The target is a protein of the plasmid stabilization system family from the Brucella/Ochrobactrum group, possibly a single domain of it. The site lies mostly on helices, with a stretch of loop alongside, and the binder is a nanobody of 112 residues.

Target sequence: MTPFIRPAAQADLIEIGDYIAIDNPDRALSFIAEFKALIFSAIAVRPDSFPARPDLGEGLRVARHHRYLVFFTHNAERIEVLRILHGARDLQSILN

Starting nanobody: EVQLVESGGGLVQAGGSLRLSCVASGITLSRYSTAWYRQPPGNERDWVATILGDLEFYADSVKGRFTVSRDNAKNTLYLQMNSLEPEDTATYYCWDRSNNIWGQGTLVTVSS

Predicted structure:
């Protein structure tokens, strides 16, 4: 099942990559590749193995990558990545 | 000094194809996100497509018809436009987000 990256999550990835690239362009590329592998390999293969976060949203699950959290939903038809956020941010405020 | 130069625009019949190029100097395109935007006559610039590493993102209006790609050896961003419609008529720009630099644009006119 191929995950769909929603527009807000696309923007999150772009911001993360551009932020890292200011000081370390090679690390920015490798970091984005790690997110790609997490989303299209780990989450795509076993979406139910990741913790649910109903406190942050109905049907919401989270996968951690370093200090970042990949928020996604999963049903019988598709996996959608909604946001990719730094874990220190006010997640309740941002997600709700 | 960062410079972006678009080319490949022109007049094409509806249903036709064009390939746009954006040659960059002063920046290595493969290391940053790079995007295509377009400005229809009398309208604002609209996002078309973005490439970030191996990831490609498209506006809904162009999905399945346009393909963004990059040739790292030539430091060039491409936009392959197929099944063109009159609504695709616009000046097309490439954009470097990191330096907020736009190219001069290349005009695409799709006649019915």

Residues are numbered sequentially along each chain, without an antibody numbering scheme. Every structure and every change in binding described here is computed, and none is confirmed by measurement. Each mutant carries one mutation and is compared with the template, the best design up to that point.

## Mutant 1: position 31

Serine goes in place of Arg31, a CDR1 residue that lies against the target's Pro25 and Leu29 and forms a salt bridge with its Asp26. Taken alone, this mutant is predicted to bind about as tightly as the template, which stays. Serine keeps only the Pro25 contact, while the binder's Asp54 and Leu55 gain contacts elsewhere. The salt bridge appears dispensable.

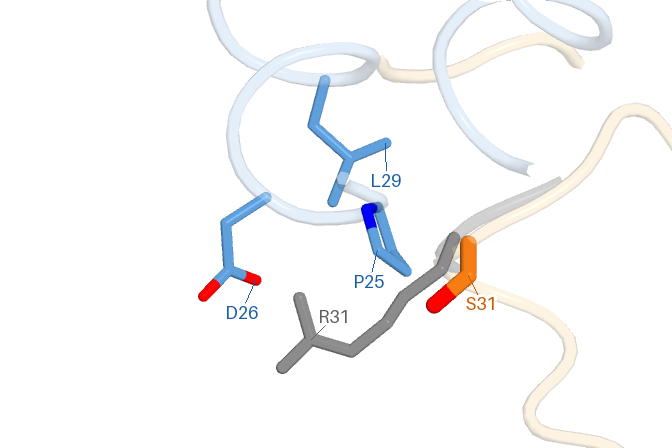
Serine in place of Arg31 near the target's Pro25, Asp26 and Leu29, with the old side chain gray, the new one orange and target residues blue. Throughout, dashed lines are the polar contacts of just the one model drawn; only those that persist from model to model count as bonds in the text.

## Mutant 2: position 55

Aspartate goes in place of Leu55, which rests on the target's Lys36 from CDR2. Introducing it sharply decreases the predicted affinity, and it is dropped. No reliable pose emerges. Although aspartate might pair with lysine, the target's nearby Leu13, Ile32 and Phe40 are hydrophobic, and burying a charge among them is probably costly.

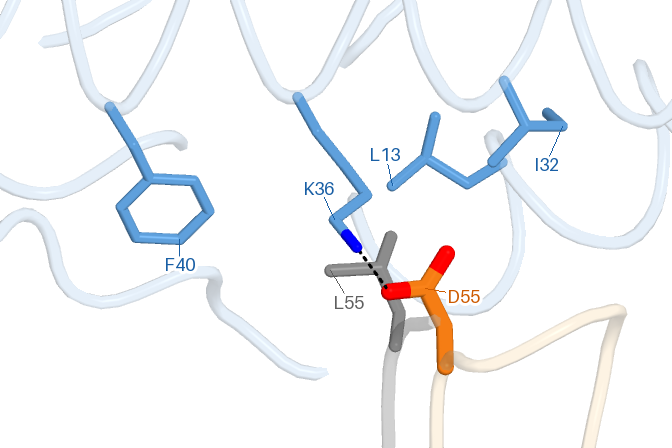
Aspartate in place of Leu55, with the target's Leu13, Ile32, Lys36 and Phe40.

## Mutant 3: position 98

Glutamine goes in place of Ser98, a CDR3 residue that just grazes the target's Asp18. This mutant is computed to be much like the template in binding and is not kept. The longer side chain also brushes the target's Ile22, but both contacts are marginal, suggesting a position at the edge of the interface.

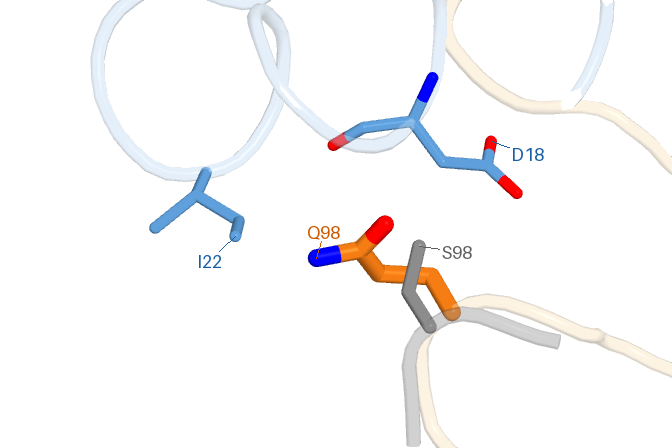
Glutamine in place of Ser98, with the target's Asp18 and Ile22.

## Mutant 4: position 55

Isoleucine goes in place of Leu55, the residue against the target's Lys36. Once it is introduced, the nanobody becomes a weaker binder in the prediction, so leucine stays. The complex cannot be modelled with confidence. Hydrophobicity alone seems insufficient here, and isoleucine's branch next to the backbone may fit the loop poorly.

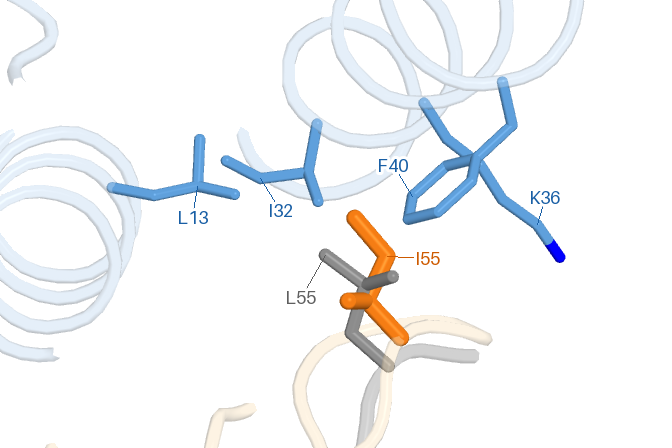
Isoleucine in place of Leu55, with the target's Leu13, Ile32, Lys36 and Phe40.

## Mutant 5: position 55

Tryptophan goes in place of Leu55, again changing the side chain on the target's Lys36. With it, the modelled complex seems just as tightly bound, and the template stands. The indole reaches the target's Ile5, Leu13, Ile32, Phe35, Lys36 and Phe40. However, the binder's Leu52 loses the target's Leu13, and its Asp54 stops packing on Lys36. The bulky ring may gain its contacts at its neighbors' expense.

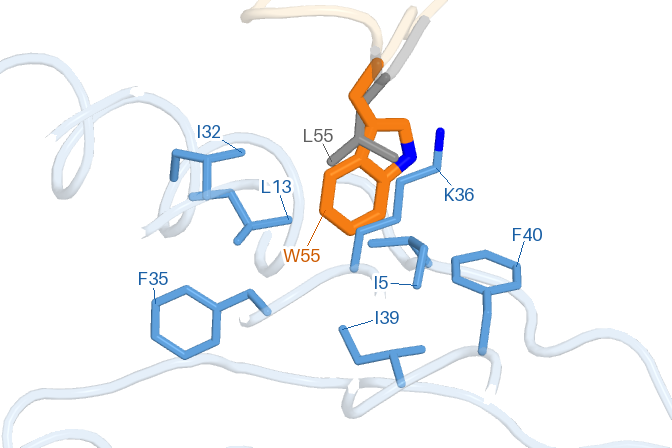
Tryptophan in place of Leu55, with the target's Ile5, Leu13, Ile32, Phe35, Lys36, Ile39 and Phe40.

## Mutant 6: position 97

Tyrosine goes in place of Arg97, the CDR3 residue that forms a salt bridge with the target's Asp18. On its own, this mutation is expected to make binding far weaker, and it is discarded. The prediction settles on no dependable pose. A neutral, rigid ring probably cannot replace a flexible, positively charged partner for that carboxylate.

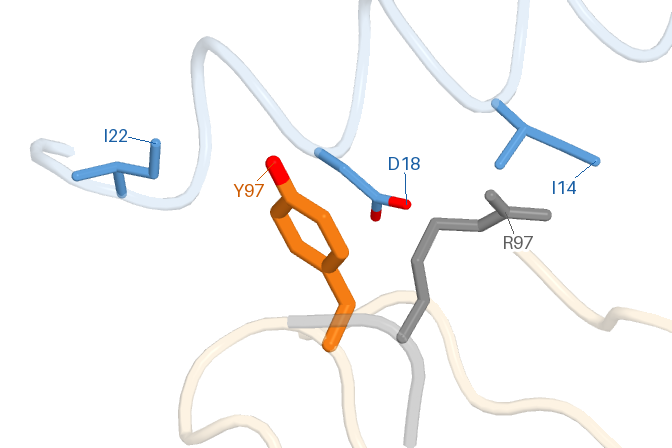
Tyrosine in place of Arg97, with the target's Ile14, Asp18 and Ile22.

## Mutant 7: position 30

Glutamate goes in place of Ser30, which makes only glancing contact with the target's Leu29 from CDR1. Introducing it leaves the predicted affinity essentially unchanged, so serine stays. Glutamate settles against Leu29, while the binder's Thr50 loses touch with the target's Ile14. The two small changes may cancel.

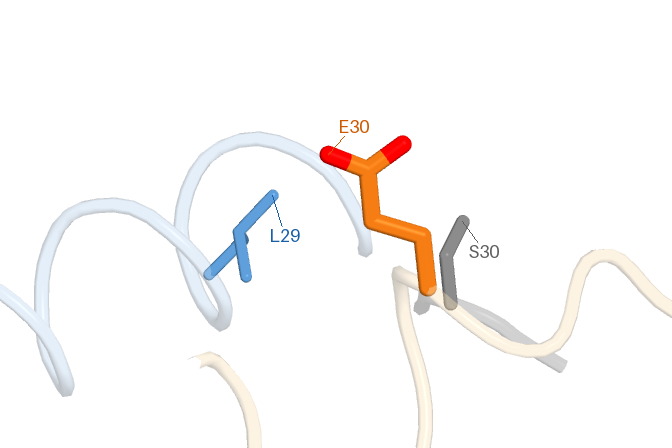
Glutamate in place of Ser30, with the target's Leu29.

## Mutant 8: position 55

Phenylalanine goes in place of Leu55, whose packing partner is the target's Lys36. This mutant is predicted to be a stronger binder and becomes the template. The ring retains Lys36 and adds the target's Ile5, Leu13 and Ile32, while the binder's Asp54 gains a backbone hydrogen bond to Lys36. Phenylalanine seems large enough to cover this hydrophobic patch without unsettling its neighbors as tryptophan does.

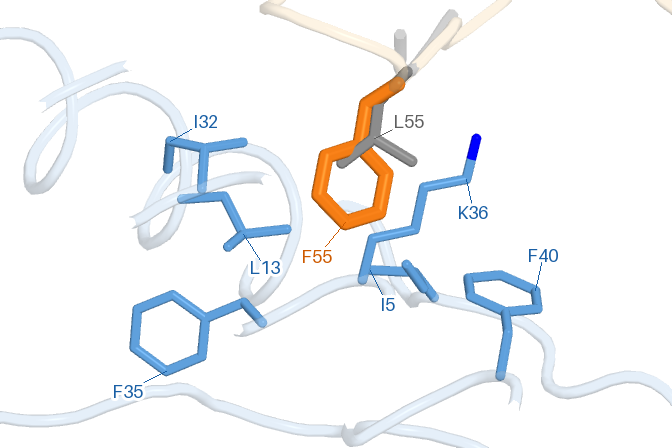
Phenylalanine in place of Leu55, with the target's Ile5, Leu13, Ile32, Phe35, Lys36 and Phe40.

## Mutant 9: position 53

Valine goes in place of Gly53, a CDR2 residue that scarcely meets the target's Leu29. Once it is introduced, the nanobody is expected to bind more weakly, and glycine is retained. Valine packs against the target's Leu29 and Ile32, and the binder's Phe55 reaches the target's Phe40. These added contacts do not explain the loss. The loop may need a backbone shape that glycine adopts most easily.

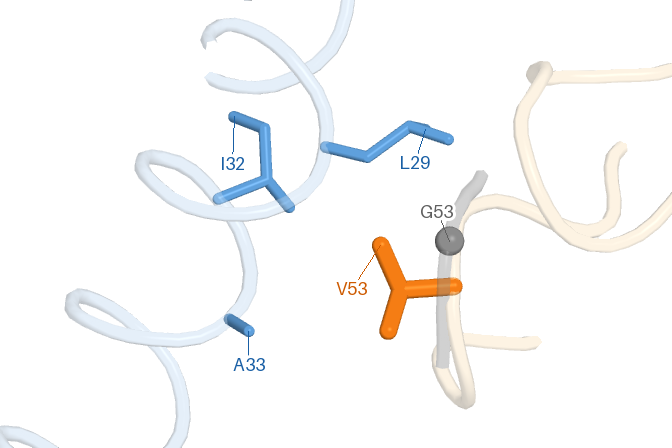
Valine in place of Gly53, with the target's Leu29, Ile32 and Ala33.

## Mutant 10: position 52

Asparagine goes in place of Leu52, which nestles among the target's Leu13, Ile14 and Ile32 from CDR2. With it, the computed complex seems much more loosely bound, and leucine stays. No trustworthy pose is found. Asparagine is close to leucine in size, but its polar amide would find no hydrogen-bond partners among these hydrocarbon side chains.

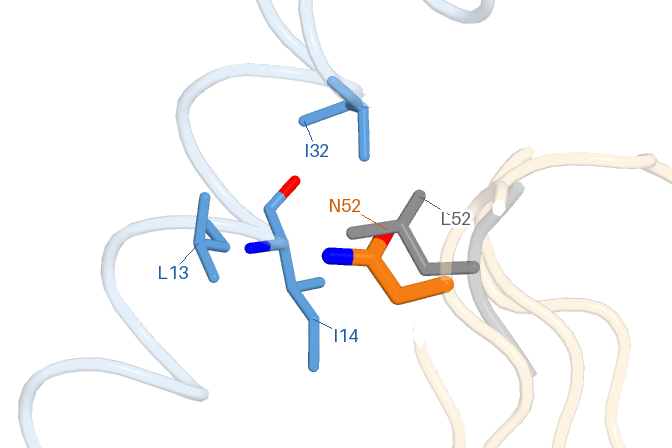
Asparagine in place of Leu52, with the target's Leu13, Ile14 and Ile32.

## Mutant 11: position 54

Glutamine goes in place of Asp54, a CDR2 residue that leans on the target's Lys36 and hydrogen-bonds to it through the backbone. Taken alone, this mutant is predicted to bind about as tightly as the template and is not adopted. Glutamine preserves both contacts, so the negative charge seems unnecessary despite the nearby lysine.

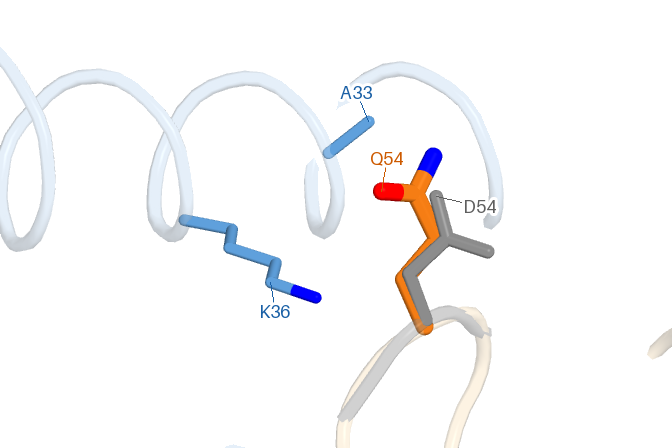
Glutamine in place of Asp54, with the target's Ala33 and Lys36.

## Mutant 12: position 33

Histidine goes in place of Ser33, a CDR1 residue that in the current template only skims the target's Ile14 and Asp18. Introducing it increases the predicted affinity, and it joins Phe55 in the template. Histidine packs on Ile14 and hydrogen-bonds to Asp18. The binder's Tyr32 gains hydrogen bonds to the backbone of the target's Ile14 and Gly17, and packs on Gly17. Meanwhile, the binder's Arg31 leaves the target's Pro25 and Asp26, and its Arg97 leaves Ile14. A compact ring that both packs and donates a hydrogen bond seems to outweigh those losses.

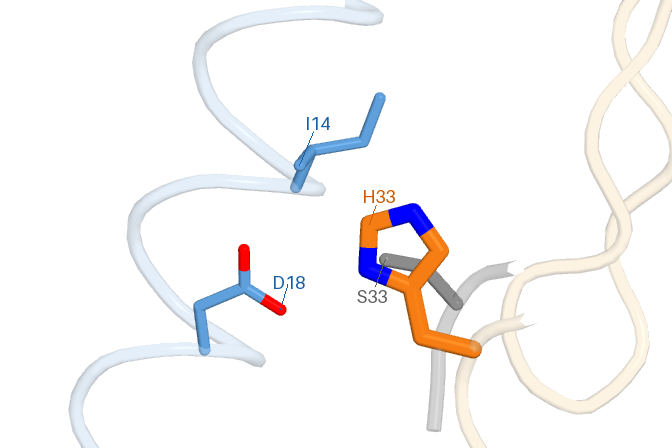
Histidine in place of Ser33, with the target's Ile14 and Asp18.

## Mutant 13: position 53

Arginine goes in place of Gly53, now in faint contact with the target's Leu29 and Ile32. This mutant is computed to be a far weaker binder and is set aside. Arginine lies across the target's Leu29, Ile32 and Ala33. The binder's Tyr32 shifts from the target's Ala28 to Leu29, and its Phe57 reaches the target's Ile5, but its His33 loses the hydrogen bond to Asp18. As with valine, a side chain here may strain the loop or nudge the binder out of position.

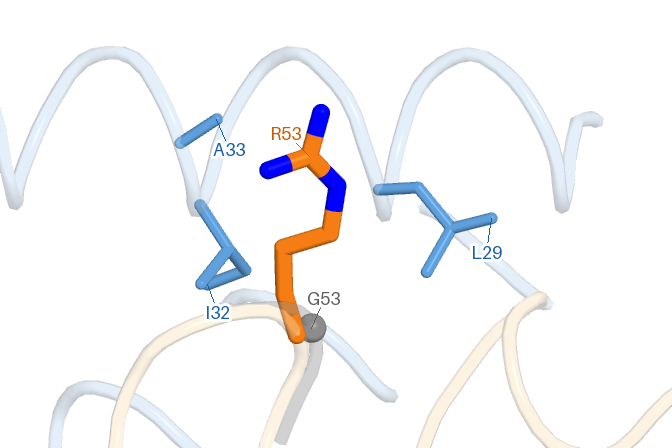
Arginine in place of Gly53, with the target's Leu29, Ile32 and Ala33.

## Mutant 14: position 57

Threonine goes in place of Phe57, the CDR2 residue lying on the target's Gln10. Once it is introduced, the nanobody becomes a much weaker binder in the prediction, so phenylalanine stays. The mutant has no convincing pose of its own. A small polar side chain probably cannot supply the broad packing surface of the ring.

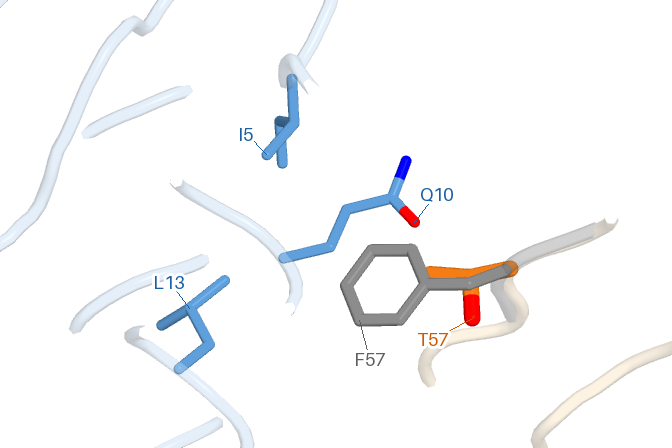
Threonine in place of Phe57, laid onto the template's pose, with the target's Ile5, Gln10 and Leu13.

## Mutant 15: position 33

Tyrosine goes in place of His33, which packs on the target's Ile14 and hydrogen-bonds to its Asp18. With it, the modelled complex seems far more loosely bound, and histidine is kept. Tyrosine holds Ile14 but loses the hydrogen bond. The binder's Phe57 gains the target's Ile5, but its Tyr32 loses the Ala21 contact and the Gly17 hydrogen bond. Tyrosine is probably too long to present its donor to Asp18.

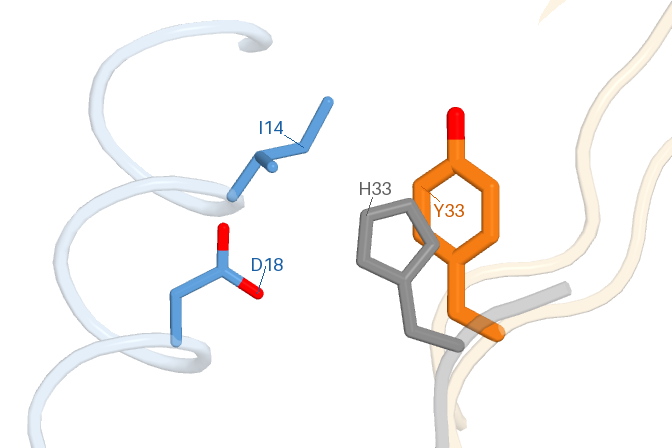
Tyrosine in place of His33, with the target's Ile14 and Asp18.

## Mutant 16: position 54

Glutamate goes in place of Asp54, which has packing contact and a backbone hydrogen bond with the target's Lys36. By itself, this mutation is expected to leave binding about as tight, and the template is unchanged. Both contacts persist, although the binder's Tyr32 loses its hydrogen bond to the target's Ile14 backbone. As with glutamine, the exact side chain seems to matter little.

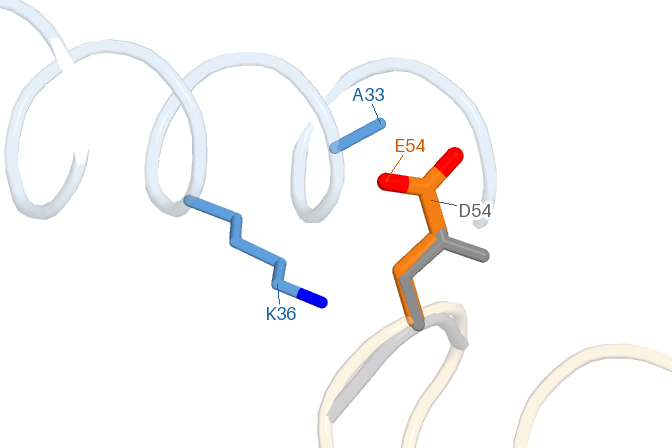
Glutamate in place of Asp54, with the target's Ala33 and Lys36.

## Mutant 17: position 52

Methionine goes in place of Leu52, which sits against the target's Leu13, Ile14 and Ile32. Introducing it decreases the predicted affinity, so leucine remains. Methionine touches the same residues, and the contacts alone do not account for the difference. It may fit less snugly or lose more flexibility on binding, while its nonpolar character could explain why it fares better than asparagine.

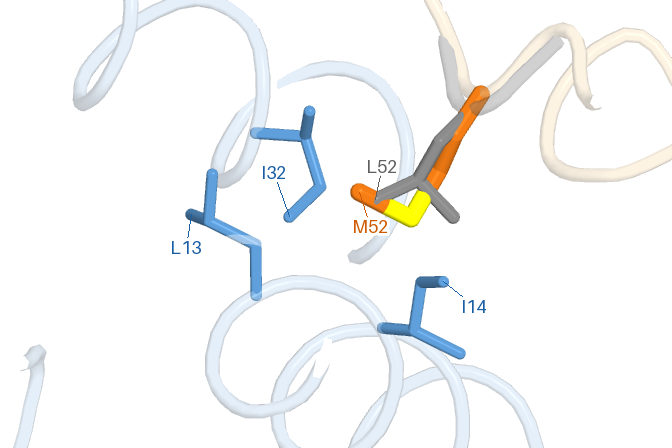
Methionine in place of Leu52, with the target's Leu13, Ile14 and Ile32.

## Mutant 18: position 32

Phenylalanine goes in place of Tyr32 in CDR1. The tyrosine packs on the target's Gly17, Asp18, Ala21 and Ala28, and hydrogen-bonds to Asp18 and to the backbone of Ile14, Gly17 and Asp18. This mutant is predicted to be a stronger binder and becomes the template. The hydrogen bonds vanish, and the ring lies on the target's Gly17, Ala21, Ala28, Leu29 and Ile32. The binder's Leu52 loses Ile32, and its Arg97 loses packing on Asp18 but keeps the salt bridge. Burying the hydroxyl may cost more than its hydrogen bonds repay in this largely nonpolar hollow.

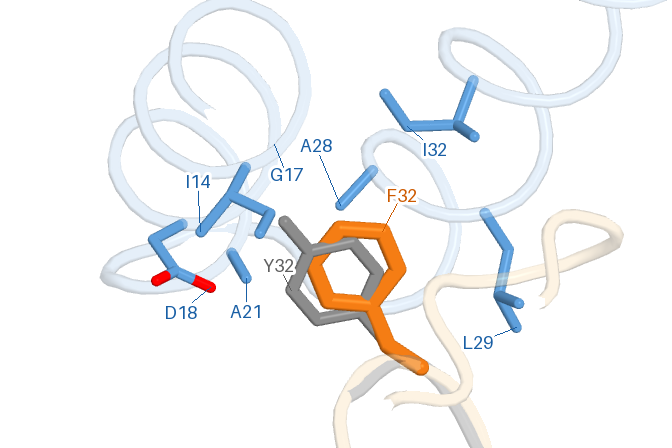
Phenylalanine in place of Tyr32, with the target's Ile14, Gly17, Asp18, Ala21, Ala28, Leu29 and Ile32.

## Mutant 19: position 97

Lysine goes in place of Arg97, the salt-bridge partner of the target's Asp18. Once it is introduced, the nanobody is predicted to bind neither more tightly nor more weakly, and arginine stays. Lysine rests against Asp18 without a modelled salt bridge. Given the result with tyrosine, a flexible, positively charged side chain near Asp18 may matter more than the precise pairing.

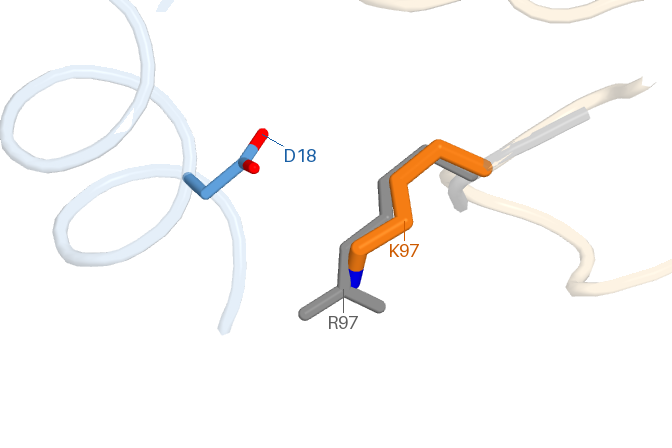
Lysine in place of Arg97, with the target's Asp18.

## The final design

The best design overall is mutant 18, which carries phenylalanine in place of Tyr32, histidine in place of Ser33 and phenylalanine in place of Leu55. It is predicted to bind far more tightly than the starting nanobody, and its interface is modelled with confidence.

Final sequence: EVQLVESGGGLVQAGGSLRLSCVASGITLSRFHTAWYRQPPGNERDWVATILGDFEFYADSVKGRFTVSRDNAKNTLYLQMNSLEPEDTATYYCWDRSNNIWGQGTLVTVSS

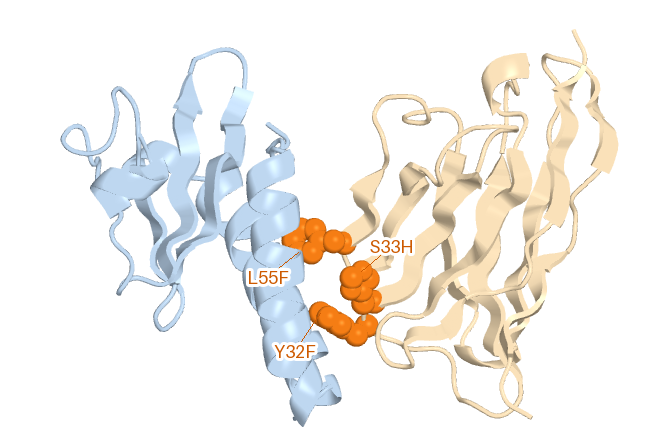
The whole final complex, with the target pale blue, the binder pale orange and the side chains that differ from the start as orange spheres.

## What this target wants from a binder

The predictions favor nonpolar side chains of well-matched shape. The binder's Phe32 covers the target's Gly17, Ala21, Ala28, Leu29 and Ile32, and its Phe55 covers the target's Ile5, Leu13, Ile32 and Lys36. The binder's Leu52 meets the target's Leu13 and Ile14, and its Phe57 meets the target's Gln10 and Ile14. For the target's Asp18, the predictions favor histidine at binder position 33 and a positive charge, arginine or lysine, at 97.

Binder positions 30, 31, 54 and 98 tolerate the polar replacements tried, with no predicted gain. The predictions argue against replacing Gly53, and against asparagine or methionine at 52, aspartate or isoleucine at 55, threonine at 57, and tyrosine at 33 or 97. Extra contacts alone are a poor guide, since the favored side chains appear to fit their patch of the target while leaving the neighboring anchors in place.